# Minibinder mutations against a Vibrio C1q domain-containing protein

The surface covered by the binder is formed by a helix and a strand near the C terminus of the target, a C1q domain-containing protein from Vibrio. The binder is an 82-residue miniprotein.

Target sequence: MLTSFQSFAAPGWSGKSKISSIYALNETQALVKLASFRNPHNCEVNSSGDIILNPLTNKTWFTILLSAHMAGKEVDIWVNASCDKTHWVGPTFATIGHVRIF

Starting binder: SRSERRLRAILRAEGLAFRARRLKDGTLEVDILYTKSQIDRVDRALVLVIKYLPPFTVEIAQGGPVTLTMSAEAEAAAEAEN

In silico complex, binder last:
Amino acid sequence: MLTSFQSFAAPGWSGKSKISSIYALNETQALVKLASFRNPHNCEVNSSGDIILNPLTNKTWFTILLSAHMAGKEVDIWVNASCDKTHWVGPTFATIGHVRIF
Amino acid sequence: SRSERRLRAILRAEGLAFRARRLKDGTLEVDILYTKSQIDRVDRALVLVIKYLPPFTVEIAQGGPVTLTMSAEAEAAAEAEN
Repeated sequence: MLTSFQSFAAPGWSGKSKISSIYALNETQALVKLASFRNPHNCEVNSSGDIILNPLTNKTWFTILLSAHMAGKEVDIWVNASCDKTHWVGPTFATIGHVRIF
Repeated sequence: SRSERRLRAILRAEGLAFRARRLKDGTLEVDILYTKSQIDRVDRALVLVIKYLPPFTVEIAQGGPVTLTMSAEAEAAAEAEN
């Protein structure tokens, strides 16, 4: 029997951190990059972002994340056990379950 | 406290209902009670809280309530600045 260590994908907190950038790809896709991101689901993130959200369907999350970024506040984000792609082929980013602003 | 009064004023200015309670450890917990039609009001209020009321932590679950909390320690620190 061959056994291997498998990454266990799970939801969890990203870790308290400031936002380093918000990158609006289009009307329905925005990327948030955290200065320090614990990646509990092991999504394939890159320098453009860690976490993806839809600013239209999740307007309040986008609003408070933008406000926190502008105010230099730390955030902690509960990321789901799921990763989502941009409209282009590339890495997958974590999706949001909860947003906490400090 | 000034922080609690300022929060209540912000929420009242937007016509937002809320439920406030003190926990046993002195934490003030405030839930904003809003309908889907009031999302813009909630957004405006939260921008002001994040910018001007640092003693409050803001938490929002997807599709869930907006909860604001202020620890007794944060409240005391904010009061001492005045």

All structures and binding effects come from computer models, and none is measured. Each variant is compared with the template, the best design up to that point. Mutations always refer to the binder. The models give the starting design no reliable placement on the target.

## Binder helix 2 and the following loop

With F56H, the binder is predicted to hold the target more loosely. The mutation makes an aromatic loop residue more polar, but neither version docks reliably, so no contact accounts for the loss.

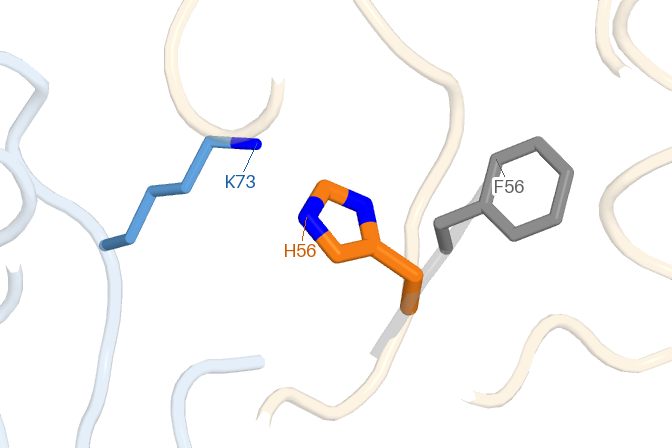
F56H is shown near target K73, with the old side chain gray, the new one orange and target residues blue. Dashes in these pictures mark polar contacts in a single prediction; the text goes by what most predictions agree on, which may be fewer bonds.

Consider D43S, which tends to worsen predicted binding. Serine shortens this helix 2 side chain and removes its negative charge. The binder's placement remains uncertain.

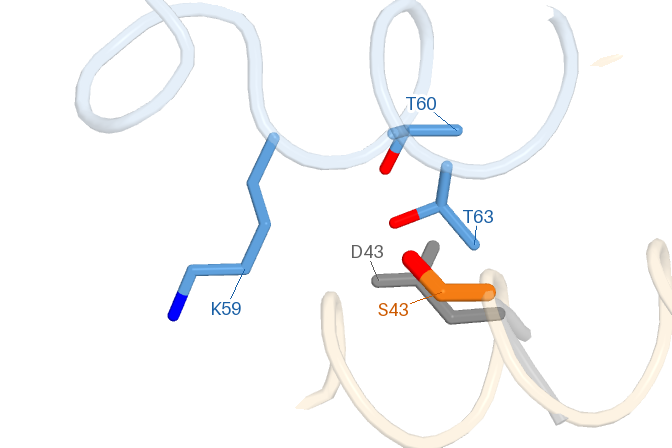
D43S is shown with target K59, T60 and T63.

When introduced into the loop, F56M impairs modelled binding. Methionine keeps the hydrophobic character but loses the ring, and again no dependable contacts emerge.

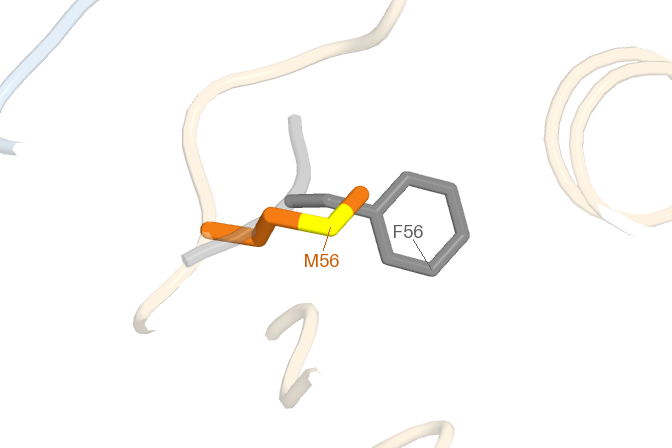
F56M is shown with the old binder overlaid on the new pose and no target residue close enough to draw.

With D43T and T57L together, the predicted hold is looser. Helix 2 loses a charge and strand 3 gains a hydrophobic side chain. Without a settled interface, neither can be singled out.

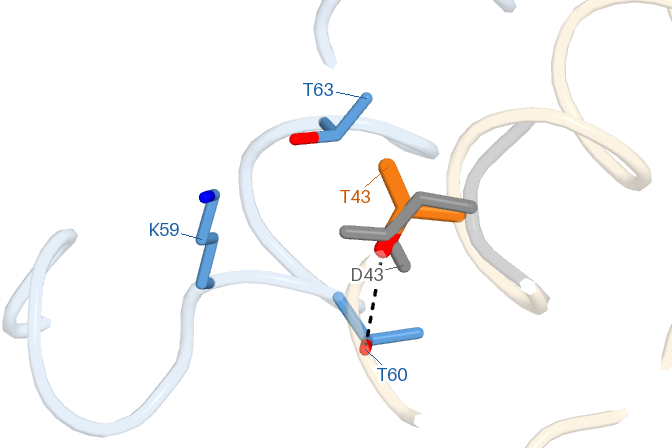
D43T is shown with target K59, T60 and T63.

The pair I50L and F56A tends to worsen computed binding. It reshapes a hydrophobic side chain in helix 2 and strips the ring from the loop, leaving the docking unresolved.

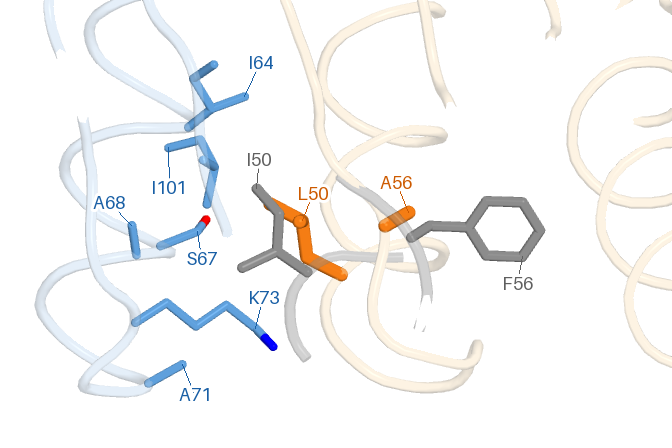
I50L and F56A are shown with target I64, S67, A68, A71, K73 and I101.

## Binder strand 3 and the neighboring helix

Introduced together, A61L and Q62T impair predicted binding. They add bulk at the end of strand 3 and shorten the next loop residue, with no trustworthy contacts to explain the result.

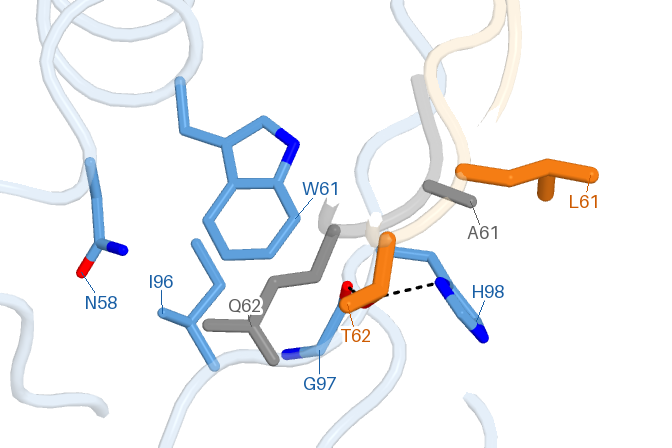
A61L and Q62T are shown with target N58, W61, I96, G97 and H98.

As for V47H, this variant is expected to bind more loosely. A polar ring replaces a small hydrophobic group in helix 2, and the binder still finds no clear position.

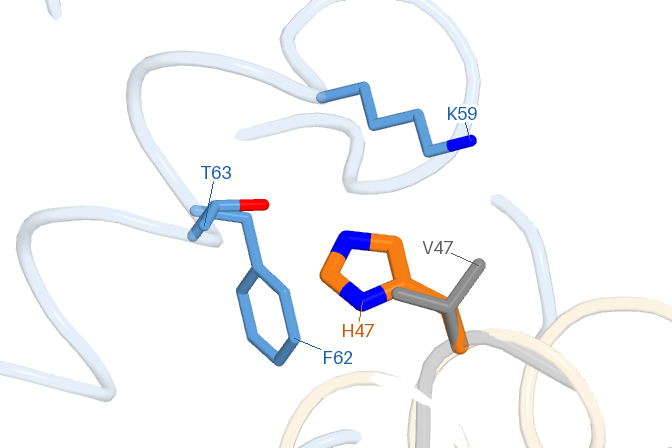
V47H is shown with target K59, F62 and T63, with the old binder overlaid on the new pose.

Consider V58Y with A61Y, which tends to worsen modelled binding. Two large rings enter strand 3, but the placement is too uncertain to show whether either causes crowding.

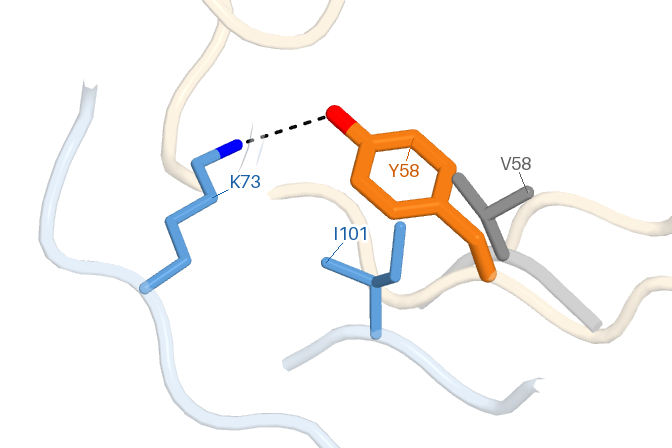
V58Y is shown with target K73 and I101.

On its own, D43N has essentially no effect on predicted binding. Asparagine keeps the shape of aspartate without its charge, which may be why it is tolerated where serine is not. The docking remains uncertain, and the starting design stays the template.

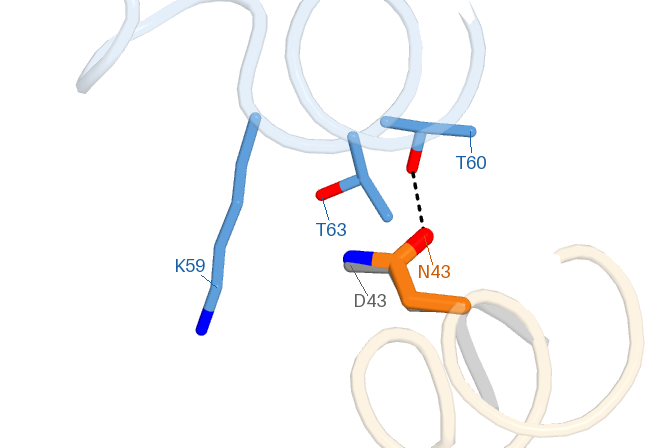
D43N is shown with target K59, T60 and T63.

With T57I, E59D and Q62E, the binder is predicted to hold the target far more tightly, and this variant becomes the template. A defined interface now appears along the target strand. Binder I57 rests against target R100 and F102. Binder D59 lies against target R100, forms a salt bridge with it and hydrogen bonds to target H98. In the following loop, binder E62 touches target W61 and makes a backbone hydrogen bond with target G97.

The chemistry is complementary: isoleucine suits an aromatic ring and the hydrocarbon stem of arginine, while aspartate suits the arginine's charged tip. Glutamate carries the same charge, so the shorter reach of D59 may matter. However, no variant separates the three mutations.

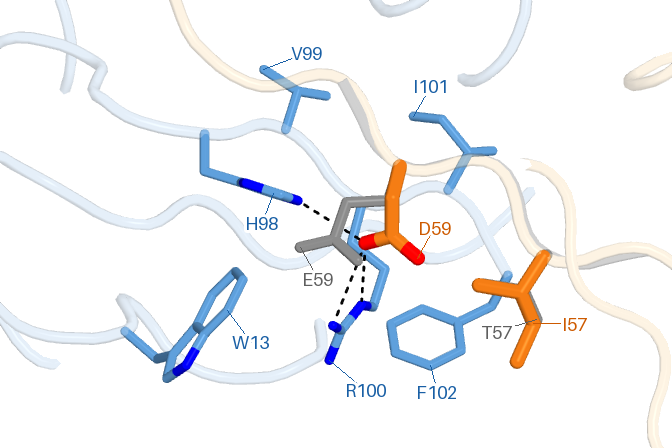
T57I and E59D are shown with target W13, H98, V99, R100, I101 and F102.

## The faces toward the target helix and strand

Consider D43F, which tends to worsen predicted binding severely. In the template, binder D43 forms a salt bridge with target K59, hydrogen bonds to target T60 and lies against T60 and T63. With phenylalanine, reliable docking is lost. The ring can make neither polar interaction and may be too large. Together with the earlier substitutions, this suggests a preference for a polar side chain shaped like aspartate.

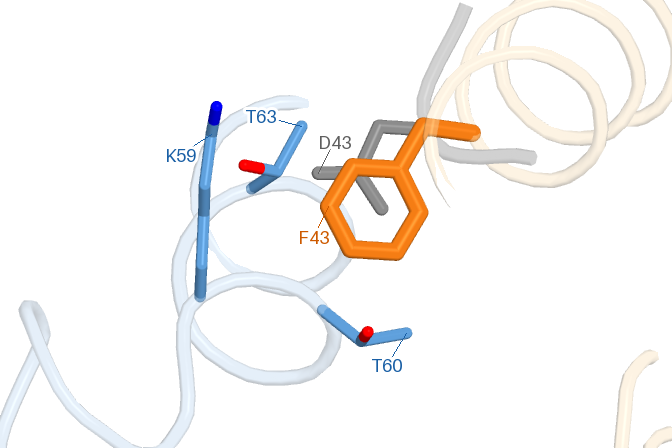
D43F is shown with target K59, T60 and T63.

When introduced together, V47P and I57W greatly impair modelled binding. Binder V47 only grazes target T63 and S67 in the template, while I57 sits against target R100 and F102. The variant has no dependable placement. Proline may disrupt helix 2, or tryptophan may overfill the space beside the target strand.

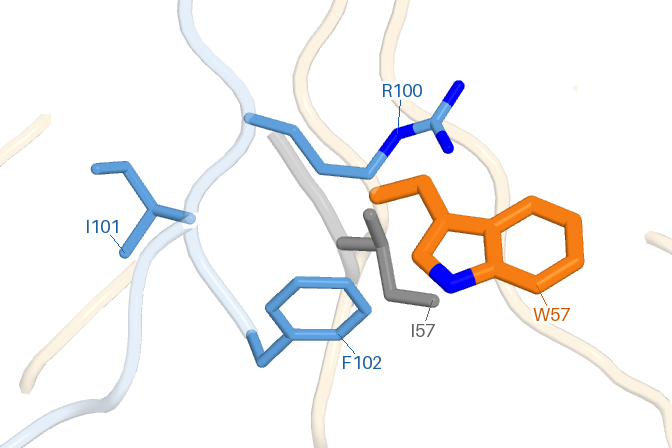
I57W is shown with target R100, I101 and F102, with the variant overlaid on the earlier design's pose.

With A61P, the binder is predicted to bind more tightly, and the mutation is carried forward. Both alanine and proline lie against target H98, so no new partner explains the gain. Proline may steady the end of strand 3 by restricting the backbone, while presenting a compact ring to the histidine.

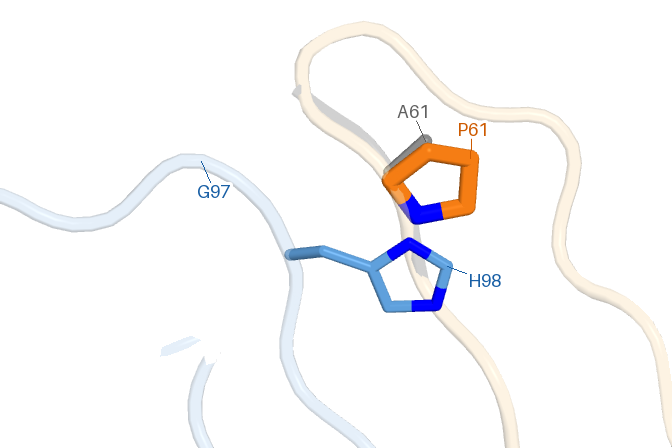
A61P is shown with target G97 and H98.

The combination of D40Q, V47S and V58F tends to worsen computed binding sharply. In the template, binder D40 forms a salt bridge with target K59, and V47 brushes target T63 and S67. Binder V58 contacts target I101 and shares a backbone hydrogen bond with it. The variant no longer docks reliably. Lost charge pairing, a less hydrophobic helix face and crowding in the strand are all plausible causes.

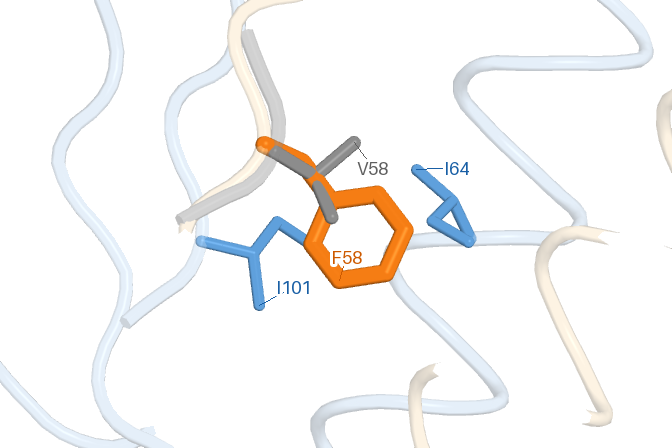
V58F is shown with target I64 and I101.

When introduced into strand 3, I60V improves predicted binding and joins the template. Like isoleucine, valine nestles against target W61 and I64, with backbone hydrogen bonds to target W61 and V99. The gain in contact is next door, where binder D59 now also rests against target H98. Removing one carbon may let the strand settle closer to the target.

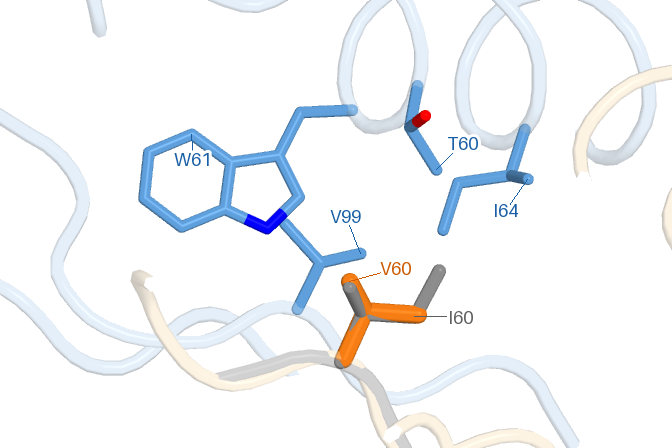
I60V is shown with target T60, W61, I64 and V99.

With E29R and P55S, the predicted hold is tighter, and both are kept. Neither position, in strand 2 and a loop respectively, touches the target consistently before or after mutation, so contacts do not explain the gain. The charge reversal or the freer loop may act indirectly.

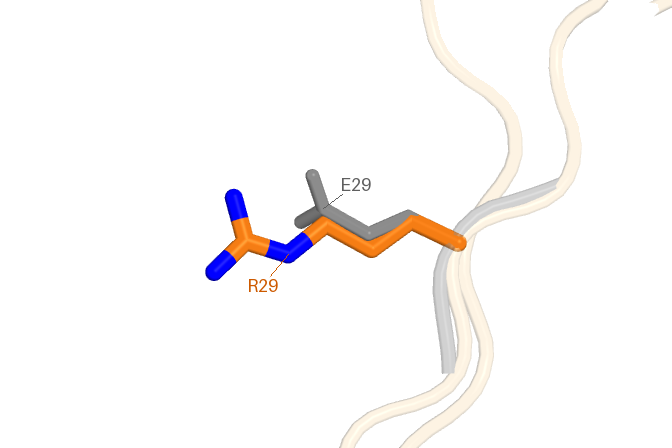
E29R is shown with no target residue close enough to draw.

## The complete interface

The best design carries E29R, P55S, T57I, E59D, I60V, A61P and Q62E. It has a confidently modelled interface and is predicted to bind far better than the start.

Final binder: SRSERRLRAILRAEGLAFRARRLKDGTLRVDILYTKSQIDRVDRALVLVIKYLPSFIVDVPEGGPVTLTMSAEAEAAAEAEN

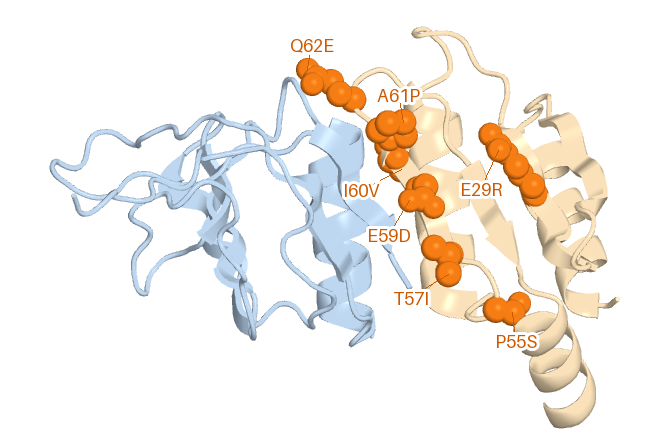
The final complex is shown with the target pale blue, the binder pale orange and side chains that differ from the start as orange spheres.

The predictions favor a binder that pairs its backbone with the target strand, through binder V58, V60 and E62 opposite target I101, V99 and G97. Along this strand they favor compact side chains: isoleucine at 57 against target R100 and F102, valine at 58 against I101, aspartate at 59 for H98 and R100, valine at 60 against W61 and I64, and proline at 61 against H98.

Against the target helix, the favored design has acidic binder residues D40 and D43, both paired with target K59. Hydrophobic binder residues L46 and I50 cover target I64, with I50 also reaching S67 and I101.

The clearest predicted liability is a bulky, nonpolar ring at binder position 43. Large aromatics at 57 or 58, proline or polar residues at 47, and loss of the acid at 40 also warrant caution, although most of that evidence comes from combined mutations.